Stepwise editing of an antibody Fv against Mth938-like domain-containing protein

The starting design was an antibody Fv modelled across two neighbouring surfaces of Mth938-like domain-containing protein, a set of strands and a helix. Residues of the heavy chain (HC) and light chain (LC) are numbered sequentially along each chain. All structures were computed rather than measured, and each reported change in binding reflects how a structure prediction model scored that variant's interface.

Target: MAVPKIDSYHFGMIVIDGRPYLRDVIIYPDRVEGKWWREEGHSVAPADVWEVLQSPPEVLVIGQGSAGRMEVPDETRQRLRQAGIEVIAEPTARACETYHRLCEKRRVVAALHLTC

Starting design: VH: EVQLVESGGGLVQPGGSLRLSCAASGFNFEFYLIHWVRQAPGKGLEWVAGILPLLGNTYYADSVKGRFTISADTSKNTAYLQMNSLRAEDTAVYYCARDHQWSIGALGYWGQGTLVTVSS VL: DIQMTQSPSSLSASVGDRVTITCRASQDIGYSLAWYQQKPGKAPKLLISWASLLASGVPSRFSGSGSGTDFTLTISSLQPEDFATYYCQQAHSEPWTFGQGTKVEIK

Modelled complex:
């Protein structure tokens, strides 16, 4: 089956397979979760990616917001690495480009923060 | 083969009105911000207005708020700039532009421009 | 509004020179910075988005760097077709403001 395709990204909105999302998202190989919620708005704890840890992709691409200010703490990076997941954390526009380049070649999940 | 073609420019008197059109092709019109950027003769670039057709969100520079209205007709893949209460300072080449795919506000595609002259 | 200040306003250079243009934002814009090239009578052309991402079809002699408030466009070996005016633009928040431009001229 075709993986989700990002059509465009704007501050506060991402269009995936023709559908707009106005909240943070996680793109899985087979679906899009339109409400990625985190306990701390500008930090990714292991609990915020627990579903990713339960079904590990090869690569987790993390969009850190438009200015790259969302933190991915060392604890979270280590948990993901221990699960065999390559972590790429970038400002969200760059994360979209990375997802675009990888999504048909590898099993990729993208967790994207859409604002600051 | 993204294409943007502006039309509707011309000579108008101060206080007058003019409507610019931007006909778009080669992409899914609704998914991208469409912008108007102007350049007065011999001057730099000035962003004027933007619209996201899918949601209808509109954005304006302070210099044109209340006088200009941006709109889109998705059935025609066309954006419009209604310019009212025109002033001499509005004299410029008006470009239509589209966002780069993943860079909000970065203008990846441009039309050739249409000249608006506001003169008595 | 975020003000964008380019330096220098103009410069003269020879083919083969390394050219550096700077752009300063009045507040932190992260990586949300674009560079454009414009030749007389033509529409601007996007060179670089997101401070450093080269647009499709743009020669590799162009590069961008910086984040936050200070940004640089570099042309590593100036070519005859590079004589033009260059603009920076913040893409962080509306109104999406431009720098005043830098004219690159033949020495």

In CDR-H1, the backbone of HC Phe31 hydrogen-bonded to target Ser8 and His10 while its ring lay against Val15 and Gly18. HC Tyr32 bonded to the target's Asp7 backbone, and HC Leu33 rested on His10. In CDR-H2, HC Leu52, Leu54 and Leu55 covered target Met13, Pro20 and Leu22, respectively. In CDR-H3, HC Asp99 bonded to target His10, HC Gln101 bonded to the Asp7 and Tyr9 backbone, and HC Ile104 lay along Tyr9, His10 and Phe11. HC Trp102 sat between target Ile6 and the helix, with LC Trp50 nearby on target Pro91 and Arg94. A script chose the edits, applying each set to the best design so far, called the parent.

The first step combined HC F31Y/L55M/I104V with LC L53R and was inferior by the score. The model could no longer place the Fv reliably. Three hydrophobic HC contacts had been altered at once, and a positive charge introduced where LC Leu53 grazed target Arg94, so no single cause could be assigned.

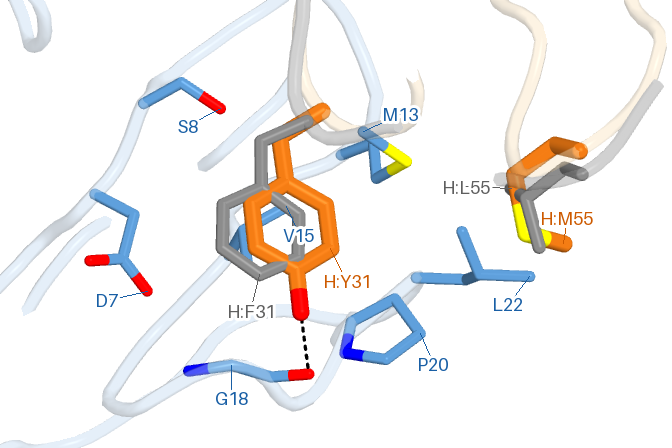
HC F31Y/L55M near target Val15, Gly18 and Leu22, with old side chains in gray, new ones in orange and target residues in blue. The close-ups each come from a single predicted structure, whose polar contacts are dashed; the text goes by what most predictions agree on, which may be fewer bonds.

HC D99N, tried alone, was predicted to diminish binding. Asp99 had hydrogen-bonded to target His10, whereas the Asn variant had no dependable pose. The two side chains are nearly the same size, suggesting that the carboxylate mattered in this parent, whether for meeting the histidine or for shaping CDR-H3.

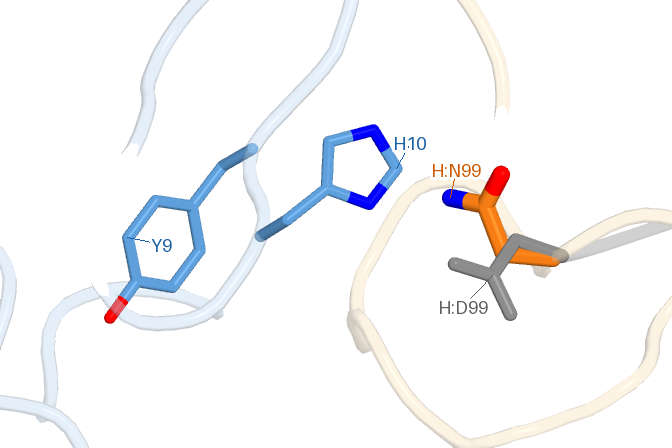
HC D99N beside target Tyr9 and His10, with the variant laid onto the parent's pose.

HC F31Y/L52G/L55V with LC S52A was also inferior by the score, and its placement was uncertain. Glycine removed the side chain covering target Met13, and valine shortened the one reaching Leu22, while LC Ser52 had made no steady contact. Lost hydrophobic cover was a plausible cause, though untested separately.

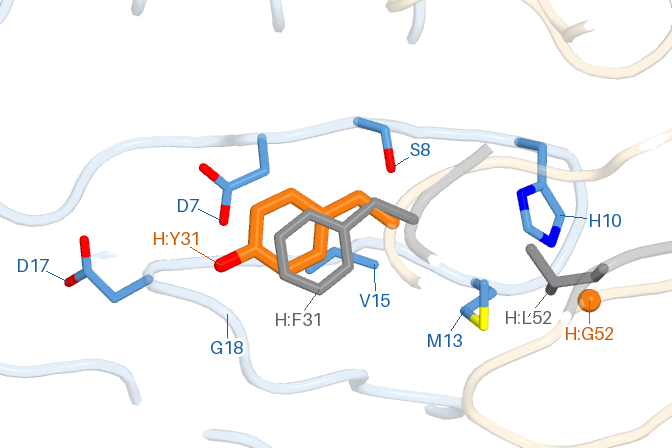
HC F31Y/L52G near target His10, Met13, Val15 and Gly18.

The next step, HC W102F, was predicted to boost binding. Tryptophan in this CDR-H3 position had contacted target Ile6, Cys96, Glu97 and His100 and hydrogen-bonded to Glu97. Phenylalanine gave up that bond, kept all those neighbours and added Ser8. The fit of a smaller, nonpolar ring apparently counted for more than the hydrogen bond. This variant became the parent.

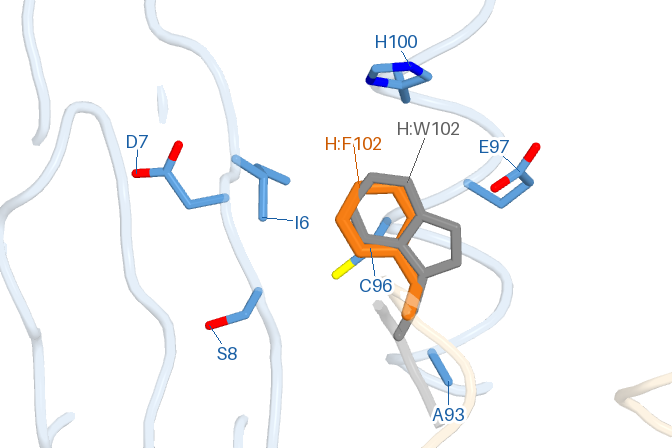
HC W102F among target Ile6, Ser8, Cys96, Glu97 and His100.

HC L54V was predicted to destabilize the complex severely. In the parent, this CDR-H2 leucine spanned target Met13 and Pro20; with valine, no reliable pose emerged. Valine is also hydrophobic, but it is shorter and branches next to the backbone, so it may have lacked the reach or disturbed the loop.

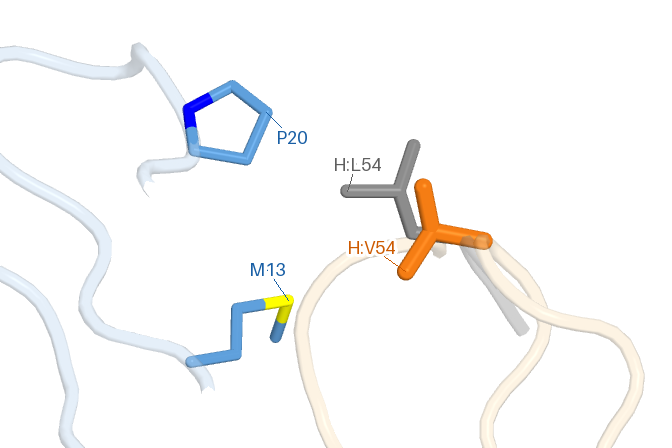
HC L54V beside target Met13 and Pro20.

Combining HC L54I/F102N/I104K with LC L53V gave a design far inferior by the score, again without a settled pose. A small amide replaced the ring between target Ile6 and the helix, and a charged lysine replaced the isoleucine on Tyr9 and His10. Either could have been costly, as could the reshaped side chains facing target Pro20 and Arg94.

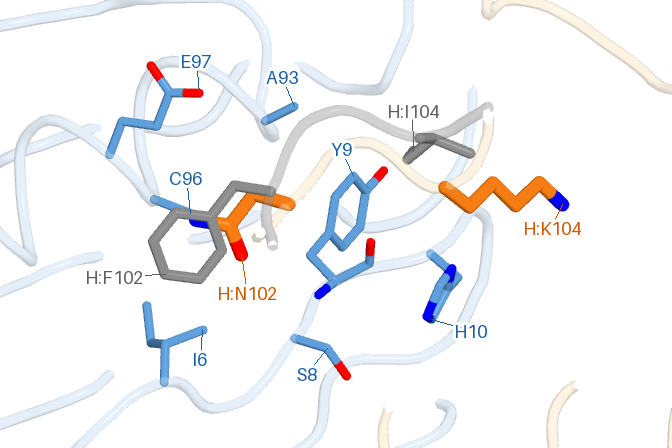
HC F102N/I104K near target Ile6, Tyr9, His10, Cys96 and Glu97.

HC F31L/I104P with LC Y31D/L53I left predicted binding essentially unchanged. HC Leu31 kept target Val15 and traded Gly18 for Pro20, but lost the backbone bond to Ser8. HC Pro104 kept Tyr9 and exchanged His10 for Ala93. LC Asp31 formed a salt bridge with target Arg94, where tyrosine had made no steady contact. Meanwhile, LC Ile53 only brushed the helix, HC Phe102 left target Ser8, and LC Trp50 left Pro91. Gains and losses may have cancelled, and the parent was retained.

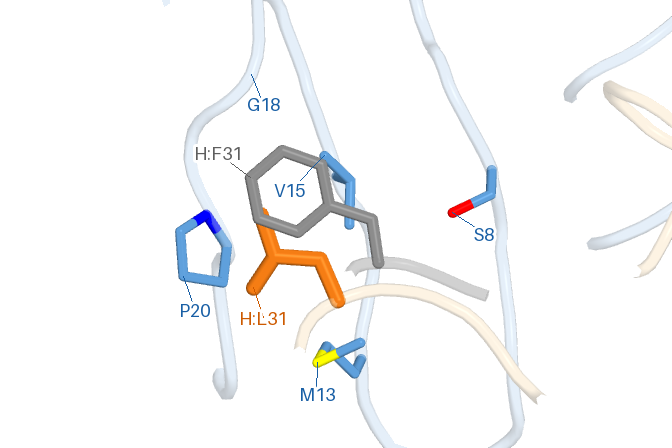
HC F31L near target Ser8, Val15, Gly18 and Pro20.

On its own, LC L53I was level with the parent by the score and was not adopted. The CDR-L2 leucine had rested on target Arg94, whereas isoleucine made only glancing contact with Arg94 and Glu97. This edge of the interface seemed indifferent to which isomer it held.

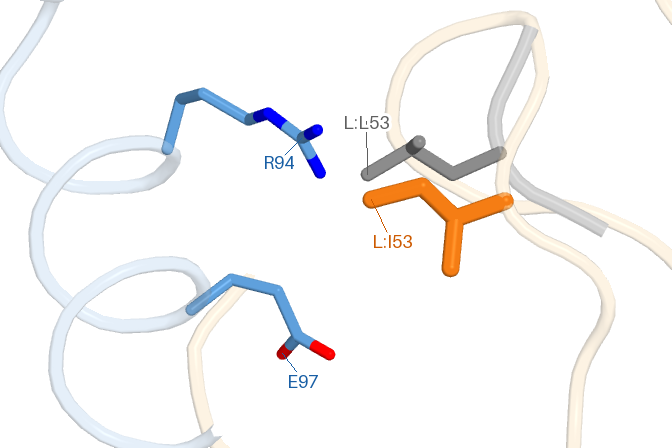
LC L53I beside target Arg94 and Glu97.

HC T58I likewise made no appreciable difference to predicted binding and was set aside. Neither side chain at this CDR-H2 position steadily touched the target, so the added hydrophobic surface had no partner there. HC Phe102 lost its contact with target Ser8 at no evident cost.

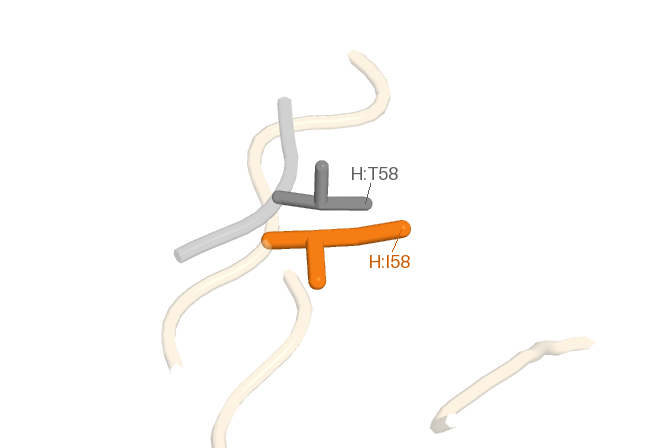
HC T58I, with no target residue close enough to be drawn.

HC Q101P/I104P with LC Y31G/A91V was predicted to stabilize the complex. Like the glutamine in the parent, HC Pro101 only skimmed the target strand from Asp7 to Tyr9. HC Pro104 kept isoleucine's contacts with Tyr9 and His10 and added Ala93. Neither edited LC position steadily met the target, and LC Trp50 lost target Pro91. Proline restricts the backbone, so the pair may have held CDR-H3 in a suitable shape around Phe102, although no edit was isolated. All four were carried forward.

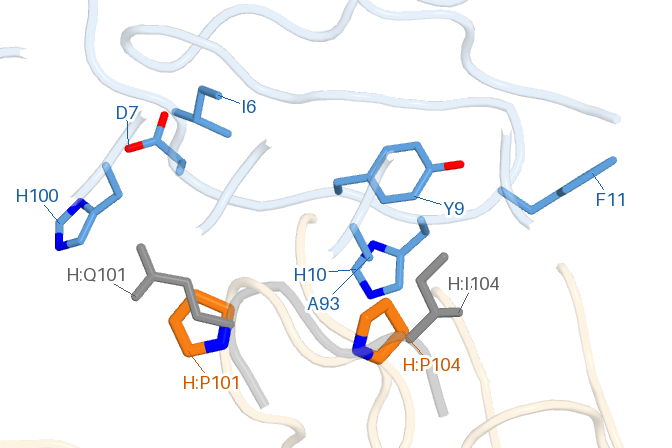
HC Q101P/I104P near target Asp7, Tyr9, His10 and Ala93.

With HC F31S/L52G/D99T/P104Y, predicted binding was sharply diminished, and the model found no convincing arrangement. These edits removed the ring on target Val15, the leucine on His10 and Met13, and the carboxylate bonded to His10, and put a bulky ring in the proline's place. Stripping so much from the strand-facing surface could explain the loss, but the contributions could not be separated.

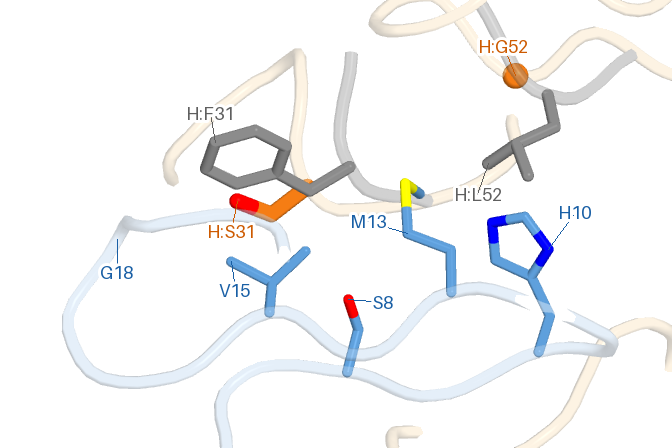
HC F31S/L52G near target His10, Met13, Val15 and Gly18.

The single CDR-H1 edit HC L33T was superior by the score. Leucine had pressed against target His10, which threonine scarcely reached. Around it, HC Phe31 regained its backbone bond to His10, HC Tyr32 gained contact with target Asp7, and HC Pro101 settled on Ser8. The smaller side chain perhaps let the loops seat more closely on the strand. HC Asp99 lost its bond to His10, so that bond was evidently dispensable in this setting. Thr33 joined the parent.

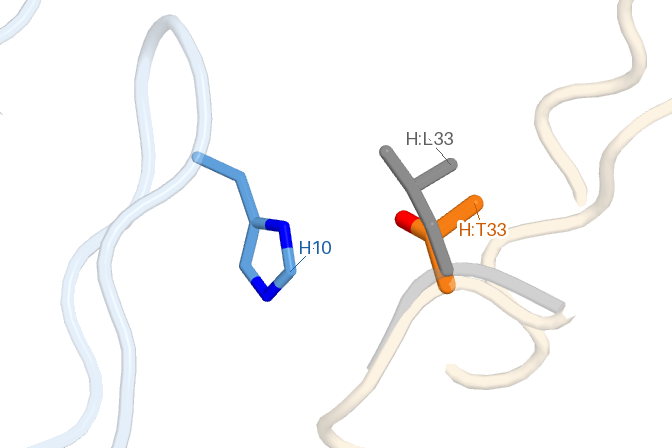
HC L33T beside target His10.

HC D99E/F102Y/P104Y with LC L54S was predicted to destabilize the complex greatly. Nevertheless, HC Glu99 and Thr33 both formed hydrogen bonds to target His10, and HC Tyr102 kept the ring's contacts while bonding to His100 and the Ile6 backbone. HC Tyr104 lay on His10 instead of Ala93, and LC position 54 remained marginal to target Arg101. The contacts did not explain the size of the loss. Burying polar groups or giving up the proline may have cost more than the new bonds returned.

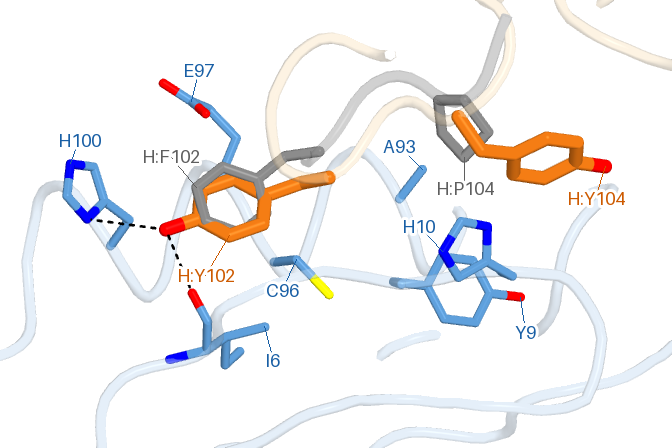
HC F102Y/P104Y near target Ile6, His10, Ala93 and His100.

HC F31L/L54I with LC L53F/L54M was far inferior by the score and could not be positioned with confidence. The HC edits altered the cover over target Val15, Met13 and Pro20, while the LC edits lay by Arg94, Glu97 and Arg101. HC Leu31 had been tolerated in an earlier combination, whereas each variant with valine or isoleucine at HC 54 had fared badly. That cast suspicion on Ile54 without clearing the other edits.

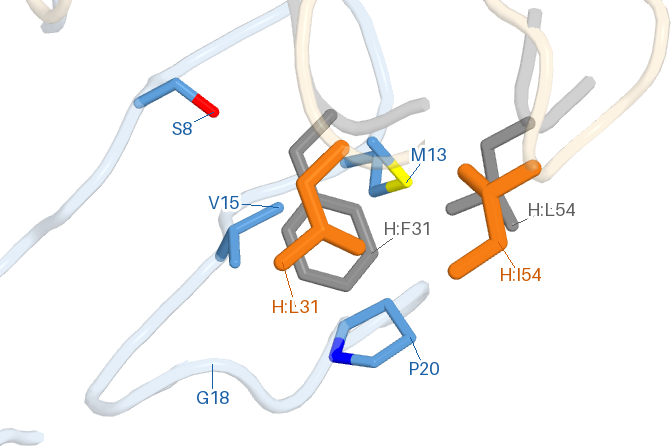
HC F31L/L54I near target Met13, Val15 and Pro20.

Tested by itself, HC F31Y was predicted to diminish binding. Tyrosine preserved the backbone bonds to target Ser8 and His10 and the contacts with Val15 and Gly18, adding Pro20 and a hydrogen bond to the Gly18 backbone. However, neighbouring HC Tyr32 lost its bond to the Asp7 backbone. Accommodating the hydroxyl may have shifted CDR-H1 unfavorably, and phenylalanine was kept.

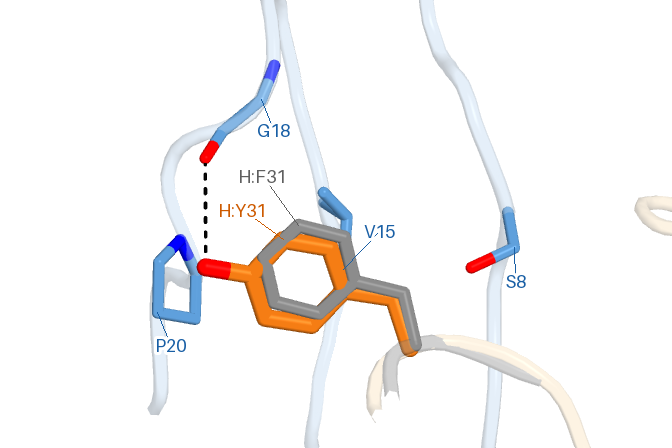
HC F31Y near target Ser8, Val15, Gly18 and Pro20.

HC L54R/L107M/G108A with LC L53I was predicted to boost binding. HC Arg54 covered target Met13 and Pro20 as leucine had, presumably through its long aliphatic stem, and LC Ile53 retained Arg94 and Glu97. HC Met107 and Ala108, at the base of CDR-H3, made no steady target contact but may have supported the loop. HC Phe31 moved from target Gly18 to Pro20, and HC Tyr32 lost side-chain packing on Asp7. These small shifts did not identify the source of the gain, and all four edits were kept.

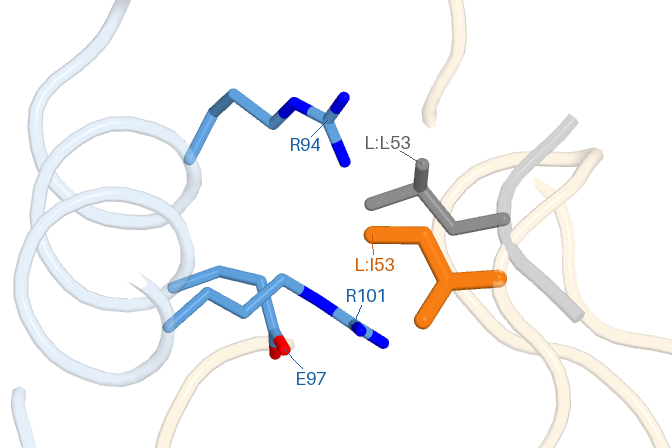
LC L53I beside target Arg94, Glu97 and Arg101.

That variant was the best overall, with a confidently predicted interface, and was far superior to the starting design by the score. It carried HC L33T/L54R/Q101P/W102F/I104P/L107M/G108A and LC Y31G/L53I/A91V.

Final design: VH: EVQLVESGGGLVQPGGSLRLSCAASGFNFEFYTIHWVRQAPGKGLEWVAGILPRLGNTYYADSVKGRFTISADTSKNTAYLQMNSLRAEDTAVYYCARDHPFSPGAMAYWGQGTLVTVSS VL: DIQMTQSPSSLSASVGDRVTITCRASQDIGGSLAWYQQKPGKAPKLLISWASILASGVPSRFSGSGSGTDFTLTISSLQPEDFATYYCQQVHSEPWTFGQGTKVEIK

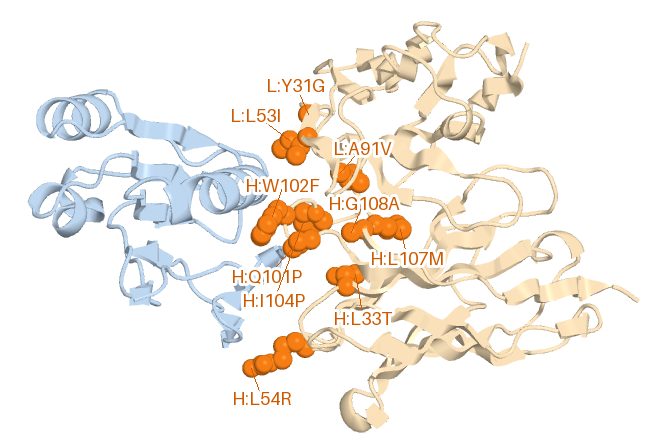
The whole final complex, with the target in pale blue, the binder in pale orange and side chains that differ from the start as orange spheres.

Overall, the predictions favored a binder that hydrogen-bonded to the target strand from Asp7 to His10, through HC Phe31, Tyr32 and Pro101, and covered the adjacent surfaces with well-fitted, largely nonpolar groups. Single edits supported phenylalanine over tryptophan at HC 102 between target Ile6 and the helix, phenylalanine over tyrosine at HC 31 on Val15, and the smaller threonine at HC 33 beside His10. Target Met13 and Pro20 appeared to suit a longer side chain at HC 54, leucine or arginine, flanked by leucines at HC 52 and 55. Prolines at HC 101 and 104 were favored only as part of a combination. On the helix, LC Trp50 covered target Ala93 and Arg94, and LC 53 accepted leucine or isoleucine. The predictions argued against valine, and probably isoleucine, at HC 54, against asparagine at HC 99 and, from combinations only, against glycine at HC 52 or tyrosine at HC 104. Extra hydrogen bonds or a salt bridge were no assurance of better predicted binding.